The binder covers a helix and neighbouring loops on a HicB-like antitoxin domain-containing protein from Gammaproteobacteria, a surface where nonpolar side chains lie among charged ones. The binder is an antibody Fv, numbered sequentially along each chain. Its residues are marked VH or VL, and unmarked residues belong to the target. All structures and effects on binding are computed, not measured.

Target: MPYPAHITTIDEENGQKAHRIEIGDFDNLHVTATTKEEAVHRASEVLLRTLAIAAQKGERVPSPGALPVNDPDYIMICPLNPGSTPL

Starting design: VH: EVQLVESGGGLVKPGGSLRLSCAASGFTISDDDMHWVRQAPGKGLEWVSSIDWIEGRTYYADSVKGRFTISRDNSGNSLFLQMNSLRVEDTAVYYCARDEKPIGKDSKPKNPFNWGQGTLVTVSS VL: QSVLTQTPSASGTPGQRVTISCSGSRSKFRDSYIYWFQQFPGAAPQLLIYRNNNRPSGVPARFSGSKSDTSASLAISGLRSEDEAHYYCAAKDTSSSRMVFGGGTKVTVL

In silico complex, binder last:
């Protein structure tokens, strides 16, 4: 169940560049990492953990929103890709 | 039932250090945002620090940044506040607070925000 | 960080409606959820209103919250003697875990 996410490049206090991914269908769900690949991986992990928490609480998860067409700043994030280590 | 029990307060001289603890039960501490909020005698509430549920990112009020450190121990289900270089103006009752993170923007959690009973920190020569 | 502005006191007689206001900068309010807390003397605060206008289970319906771009209000309809307390607003940033509190309003029941 993939969700659309916004990816941006940000400047950290130490002067290094980082990548921020926000999954807008969820409340305040975002991650930051020094590479895009790590940011995507961490976003997938946090999304999976969020879905697990919702299930444990018996709460419904939001439906994935529409992916903006032809916007390179939006990507799809899958919870737990094939071959990922289970949490 | 959610419970938060603070401990570690006491009397300390300016420049000293204290470590506050907050034992949590009824929820998993790493699943929610956690806050320290203080209240000086006869004064209002002042936000001190937070740690978020996502990746344990930490946030500090400007008045304590560089002196205080928030942390949590997930195996012990506890929140901590390490307070260094204490000043007289840090004298307050310190509350631990749990802020249940809604999953979706329209979620209506049953116990969305919970407070402990507080622990008194007195900074005096 | 700036404190949210609340009037320091409000009063009413039993049965009246009392409204408490909370204001801050547009940038702080637009991107924040507003909470209201009640605090009796010698006790820890308790939640009254979360995320602008939501009432948790167990809070009487006579308490209601509202929010605009620069201000928020807590209304107490049908004021009762047990409502005499301090009331605090707080703004929680929607993109971080940062919070800011108002200075508090003492409600007196005459």
């Amino acid at each position: 169940m993939p969700y659309p996410a916004h990816i941006t490049t940000i400047d950290e206090e130490n002067g290094q560049k980082a990548h921020r991914i926000e999954i807008g269908d969820f409340d305040n769900l975002h991650v930051t990492a020094t590479t895009k690949e790590e940011a995507v991986h961490r976003a997938s992990e946090v999304l999976l953990r969020t879905l697990a928490i919702a299930a444990q609480k018996g709460e419904r998860v939001p439906s994935p929103g529409a992916l903006p067409v032809n916007d390179p700043d939006y990507i799809m994030i899958c919870p737990l890709n094939p071959g990922s280590t289970p949490l | 039932e959610v419970q938060l029990v603070e401990s570690g307060g006491g009397l300390v001289k300016p420049g000293g250090s204290l470590r506050l603890s907050c034992a949590a039960s009824g929820f998993t501490i790493s699943d929610d945002d956690m806050h320290w909020v203080r209240q000086a005698p006869g004064k209002g509430l002042e936000w001190v620090s937070s740690i978020d549920w996502i990746e344990g990112r930490t946030y500090y009020a400007d008045s304590v940044k560089g002196r205080f450190t928030i942390s949590r121990d997930n195996s012990g289900n506890s929140l901590f506040l390490q307070m260094n270089s204490l000043r007289v103006e840090d004298t307050a009752v310190y509350y631990c607070a749990r802020d249940e993170k809604p999953i979706g923007k329209d979620s209506k959690p049953k116990n969305p925000f919970n407070w402990g009973q507080g622990t008194l920190v007195t900074v005096s020569s | 960080q700036s404190v949210l502005t609340q009037t320091p006191s409000a009063s009413g007689t039993p049965g009246q409606r009392v409204t408490i206001s909370c204001s801050g900068s547009r940038s702080k309010f637009r991107d924040s959820y507003i909470y209201w807390f009640q605090q009796f003397p010698g006790a820890a605060p308790q939640l009254l209103i979360y995320r602008n206008n939501n009432r948790p289970s167990g809070v009487p319906a006579r308490f209601s919250g509202s929010k605009s771009d620069t201000s928020a209000s807590l209304a107490i309809s049908g004021l009762r003697s047990e409502d005499e307390a301090h009331y605090y607003c707080a703004a929680k940033d929607t993109s971080s875990s940062r919070m800011v509190f108002g200075g508090g309003t003492k409600v007196t029941v005459l």

What does VH Glu55Ile, in CDR-H2, do to the starting design? Predicted binding is reduced. The glutamate forms a salt bridge with Arg42, which isoleucine cannot make, but the mutant cannot be placed reliably on the target, so the cause is uncertain. The starting design remains the running best.

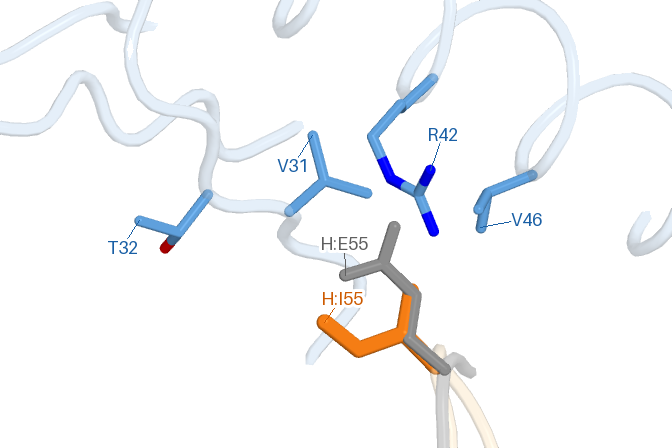
VH Glu55Ile is overlaid on the earlier pose near Arg42 and Val46, with the old side chain gray, the new one orange and target residues blue. In every panel, a dashed line is a polar contact in that particular model; the description keeps to bonds found in a majority of the models.

How does VL Thr94Ser, in CDR-L3, fare? It is predicted to be tolerated, without benefit, and is not kept. Threonine only grazes Asn28, whereas serine hydrogen-bonds to it through the backbone, an interaction that needs no particular side chain.

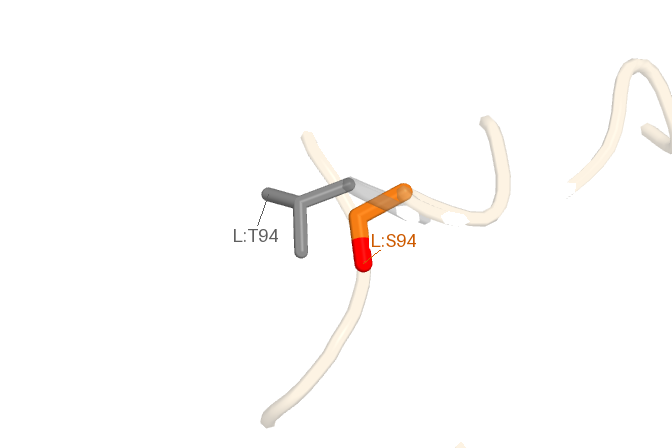
VL Thr94Ser is shown with no target residue close enough to draw.

What about VL Thr94Ile + VL Ser95Pro? Predicted binding is unchanged, and the starting design stays. Isoleucine gains a backbone hydrogen bond to Asn28, while proline loses serine's to His30. Elsewhere, VH Trp53 meets Leu29 and VL Arg51 loses its salt bridge with Asp27, so gains and losses may cancel.

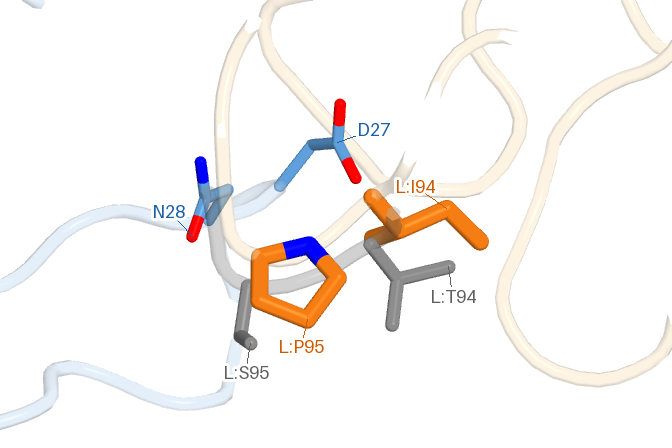
VL Thr94Ile + VL Ser95Pro is shown with Asp27 and Asn28.

What follows from VH Gly104Arg, in CDR-H3? Predicted affinity increases, making this the running best. Glycine only brushes Asp25, Asp27 and Pro62; arginine lies against Arg60 and Pro62 and hydrogen-bonds to the Arg60 backbone. That added reach, with new packing of VH Trp53 on Leu29, seems to outweigh losing the links from VL Arg51 to Asp27 and VL Ser95 to His30.

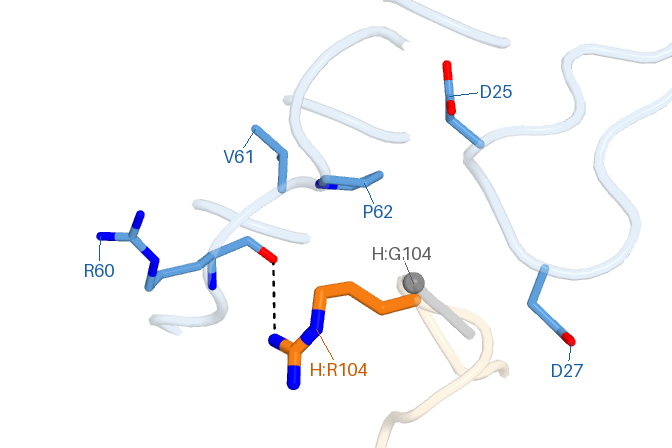
VH Gly104Arg is shown with Asp25, Asp27, Arg60 and Pro62.

Does VL Ile34Val, in CDR-L1, make a difference? Predicted binding is unchanged, and the mutation is dropped. Neither residue keeps a steady contact with the target, which probably explains why removing a methyl group matters so little.

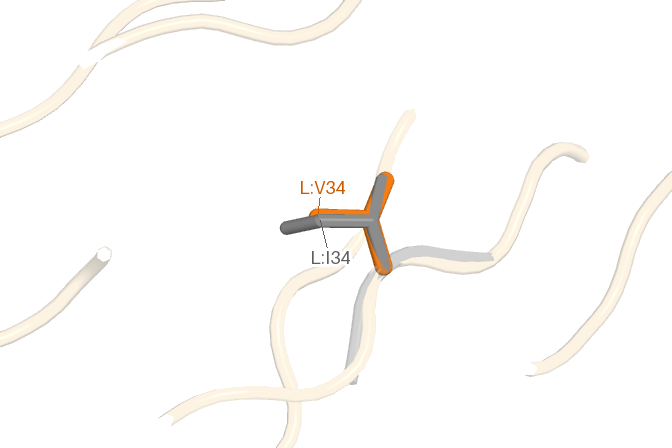
VL Ile34Val is shown with the old binder overlaid on the new pose and no target residue near enough to draw.

How does the adjacent VL Tyr33Trp compare with the running best? Predicted affinity is about the same, so tyrosine stays. Its hydrogen bonds to Asp27 and Asn28 disappear, and tryptophan makes no lasting contact. The salt bridge from VL Arg51 to Asp27 returns, perhaps compensating.

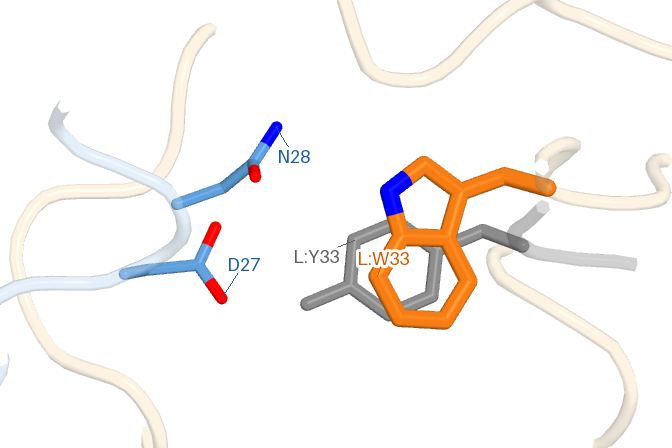
VL Tyr33Trp is shown with Asp27 and Asn28.

What happens with VH Asp31Asn + VL Arg51Lys, in CDR-H1 and CDR-L2? Predicted binding is improved, and both mutations are carried forward. Asparagine keeps aspartate's packing on Ile53 and adds a hydrogen bond to Gln56. Lysine forms a salt bridge with Asp27, which the arginine only skims in the preceding running best. These polar gains may outweigh VH Ile54 leaving Val46 and VH Glu55 nearing the like-charged Glu45, though neither mutation can be credited alone.

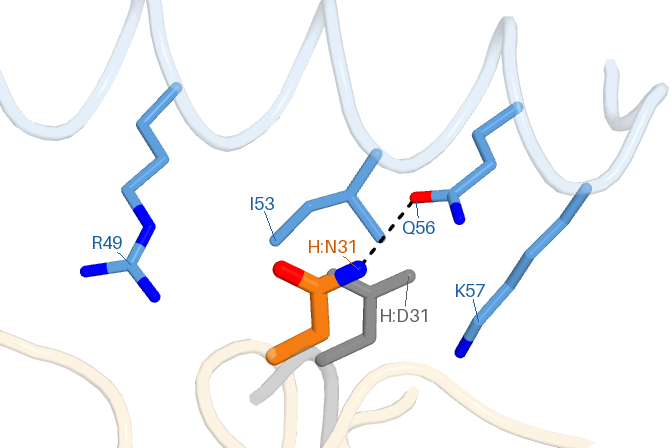
VH Asp31Asn is shown with Arg49, Ile53, Gln56 and Lys57.

What is the effect of VH Pro102Tyr + VH Ile103Asp, in CDR-H3? Predicted affinity is far lower, and the pair is discarded. Proline rests on Asp27, while isoleucine packs against Phe26, Thr50, Ile53 and Ala54 and shares a backbone hydrogen bond with Asp27. The mutant has no dependable pose. Burying a carboxylate in this largely nonpolar patch is plausibly costly, but the bulky tyrosine may also contribute.

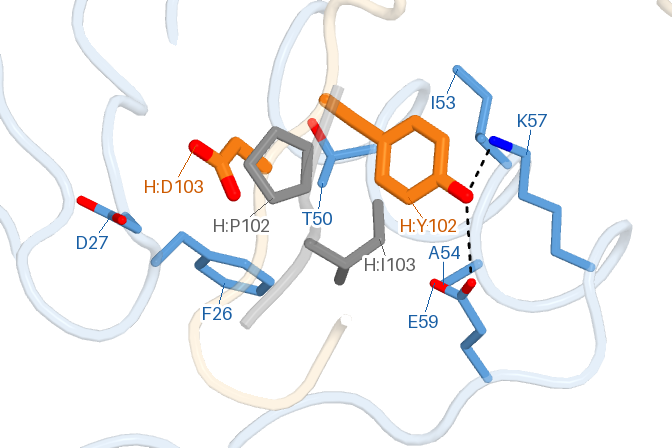
VH Pro102Tyr + VH Ile103Asp is shown with Phe26, Asp27, Thr50, Ile53 and Ala54.

Does VH Thr28Asn, in CDR-H1, matter? The mutation is predicted to be tolerated, but brings no gain and is left behind. Threonine's hydrogen bond to Gln56 fades to a glancing contact, suggesting that this bond contributes little.

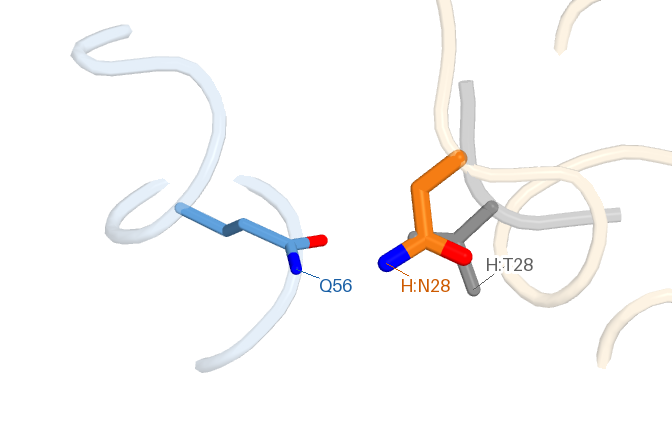
VH Thr28Asn is shown with Gln56.

How does VH Ile54Phe, in CDR-H2, fare? It is predicted to be advantageous and joins the running best. Isoleucine here offers only a backbone hydrogen bond to Arg49, whereas phenylalanine packs against Val31, Glu45, Val46 and Arg49. The broad ring probably suits the valines and the hydrocarbon stems of the charged residues. VH Glu55 also moves clear of Glu45, while hydrogen bonds from VH Thr28 to Gln56 and VH Lys101 to Lys57 are lost.

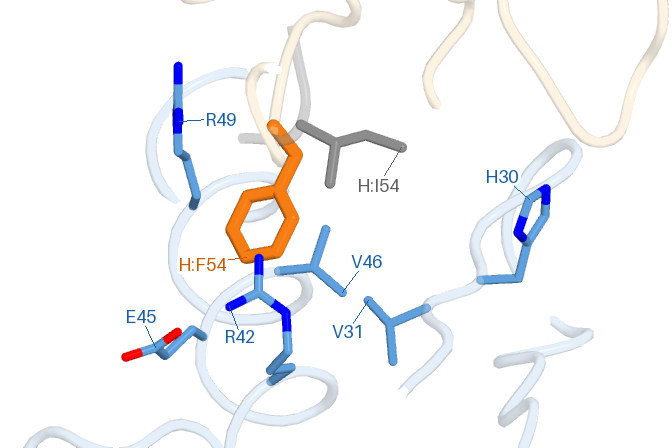
VH Ile54Phe is shown with Val31, Glu45, Val46 and Arg49.

What does VH Glu55Ser do next door? Predicted affinity is higher, and serine is kept. The salt bridge with Arg42 goes, and serine has no steady target contact, but VH Phe54 now reaches Arg42 and VH Ile103 reaches Glu59. VH Trp53 lets go of Leu29, and VH Lys101 of Asn28. A small polar residue may give the ring room to settle; the damaging isoleucine is bulkier and was tried without that ring.

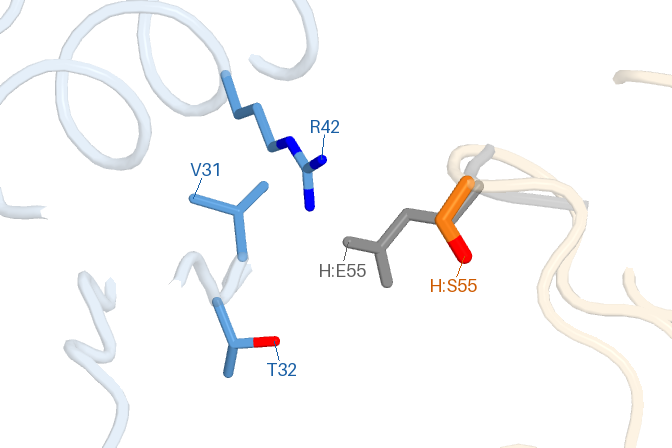
VH Glu55Ser is shown with Val31, Thr32 and Arg42.

What comes of VH Arg57Asn + VH Arg104Phe, in CDR-H2 and CDR-H3? Predicted binding is greatly reduced, so both arginines stay. Asparagine gives up a salt bridge with Glu12, and phenylalanine lies on Pro62 but cannot hydrogen-bond to the Arg60 backbone. VH Phe54 also loses its packing on Val31 and Arg42 and its backbone bond to Arg49. Either mutation, or both, could be responsible.

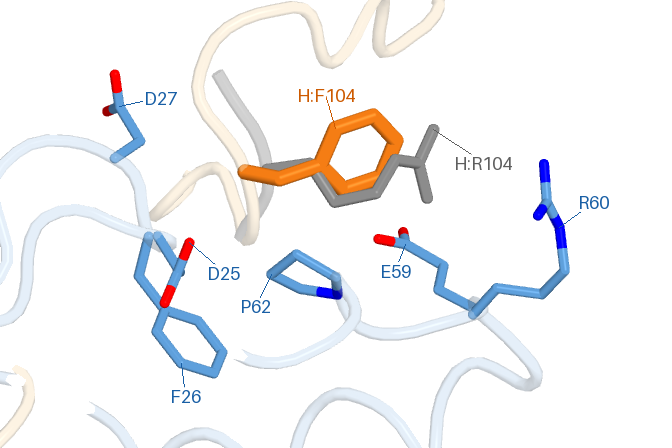
VH Arg104Phe is shown with Asp27, Glu59, Arg60 and Pro62.

Does VL Ser95Gly, in CDR-L3, make a difference? Predicted binding is unchanged, and the running best stands. Serine and glycine both merely brush His30, so this side chain appears to add little.

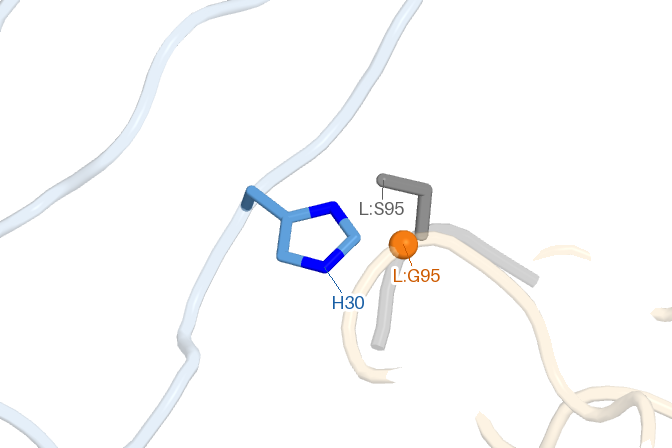
VL Ser95Gly is shown with His30.

What about VH Lys101Arg, in CDR-H3? Predicted affinity holds level, and lysine is retained. Its hydrogen bond to the Asp27 backbone gives way to faint contacts with Asp27, Leu29, Thr50 and Lys57, while VH Arg104 gains packing on Arg60. With the positive charge preserved, this may be an even trade.

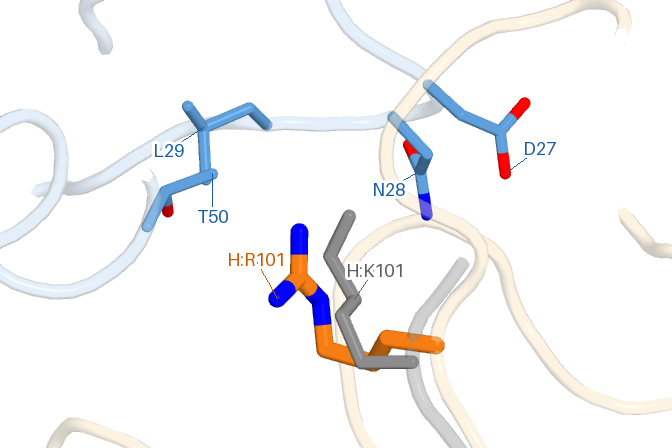
VH Lys101Arg is shown with Asp27, Asn28, Leu29 and Thr50.

What does the reversion VH Phe54Ile do? Predicted affinity decreases sharply, so phenylalanine stays. Isoleucine keeps Val46 and the backbone bond to Arg49 but loses the ring's packing on Val31, Arg42, Glu45 and Arg49. VH Trp53 also leaves Val46, and VH Ile103 leaves Glu59. The ring may matter even more now that VH position 55 no longer holds Arg42.

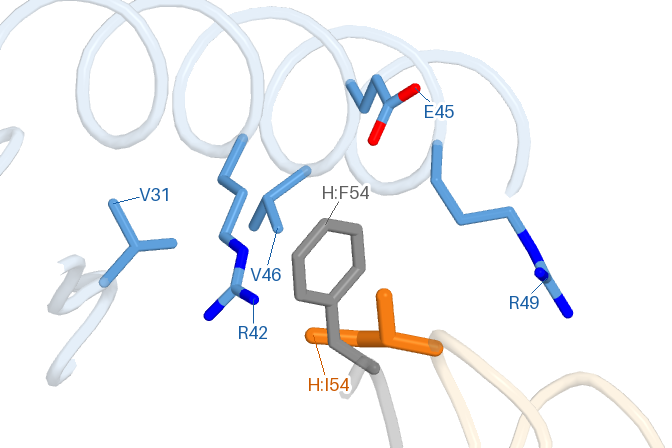
VH Phe54Ile is shown with Val31, Arg42, Glu45, Val46 and Arg49.

What does the reversion VH Asn31Asp do? It is predicted to be tolerated, with no gain, and asparagine stays. Both residues pack on Ile53, and aspartate exchanges the hydrogen bond to Gln56 for a salt bridge with Arg49. This hints that VL Lys51 drives the earlier paired improvement, although the surrounding design has since changed.

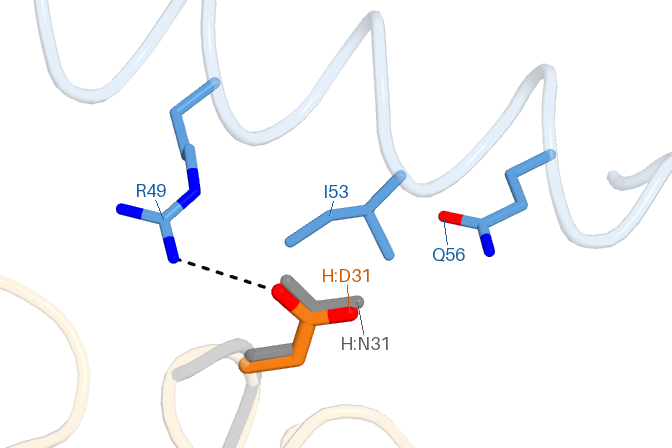
VH Asn31Asp is shown with Arg49, Ile53 and Gln56.

How does VH Pro102Ala + VH Ile103Arg fare? The pair is predicted to be damaging and is not kept. Alanine packs on Thr50 and Ile53 instead of proline's partner, Asp27. Arginine keeps the backbone bond with Asp27 and adds packing and a salt bridge there, but abandons Phe26, Thr50, Ile53, Ala54 and Glu59. VH Lys105 also trades Gly24 and Asp27 for a backbone bond with Asp25. The new charge pair seems a poor substitute for nonpolar packing, though the mutations are not tested separately.

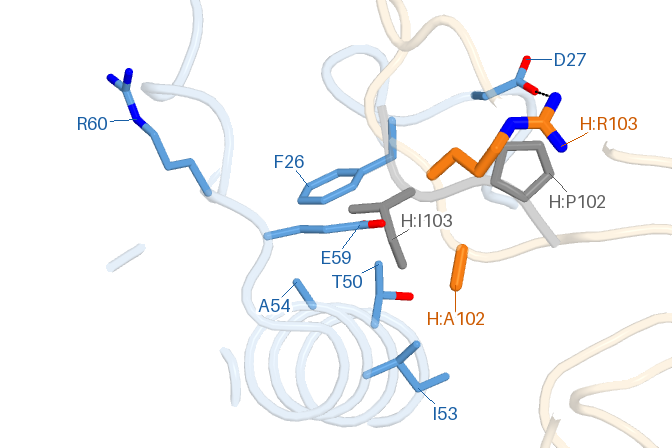
VH Pro102Ala + VH Ile103Arg is shown with Phe26, Asp27, Thr50, Ile53 and Ala54.

The best design overall carries VH Asp31Asn + VH Ile54Phe + VH Glu55Ser + VH Gly104Arg + VL Arg51Lys. Its predicted binding is greatly improved over the start, and its interface is modelled with confidence.

Final design: VH: EVQLVESGGGLVKPGGSLRLSCAASGFTISNDDMHWVRQAPGKGLEWVSSIDWFSGRTYYADSVKGRFTISRDNSGNSLFLQMNSLRVEDTAVYYCARDEKPIRKDSKPKNPFNWGQGTLVTVSS VL: QSVLTQTPSASGTPGQRVTISCSGSRSKFRDSYIYWFQQFPGAAPQLLIYKNNNRPSGVPARFSGSKSDTSASLAISGLRSEDEAHYYCAAKDTSSSRMVFGGGTKVTVL

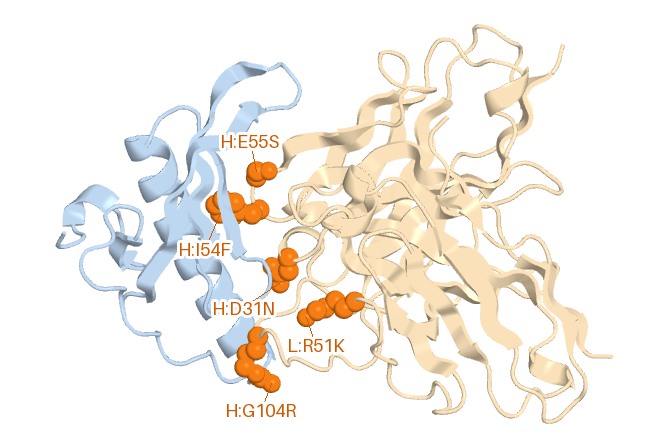
The final complex is shown with the target pale blue, the binder pale orange and side chains that differ from the start as orange spheres.

Against this target, the predictions favor nonpolar packing along the helix. The clearest preference is an aromatic ring at VH position 54, spanning Val31 and the helix from Arg42 to Arg49, with VH Trp53 alongside and a small serine at VH position 55. VH Pro102 and VH Ile103 are favored together, placing a hydrophobic side chain against Phe26, Thr50, Ile53 and Ala54.

Around that core, the predictions favor long, basic side chains: VH Arg104 reaching the Arg60 backbone and, on evidence from paired mutations only, VL Lys51 at Asp27 and VH Arg57 at Glu12. VH position 31 accepts asparagine or aspartate, and the mutations tried at VH positions 28 and 101 and VL positions 33, 34, 94 and 95 make little difference. The predictions argue against isoleucine at VH position 54 or 55, replacing VH Arg57 and VH Arg104 together, and remodelling VH positions 102 and 103 so that a charge takes the isoleucine's place.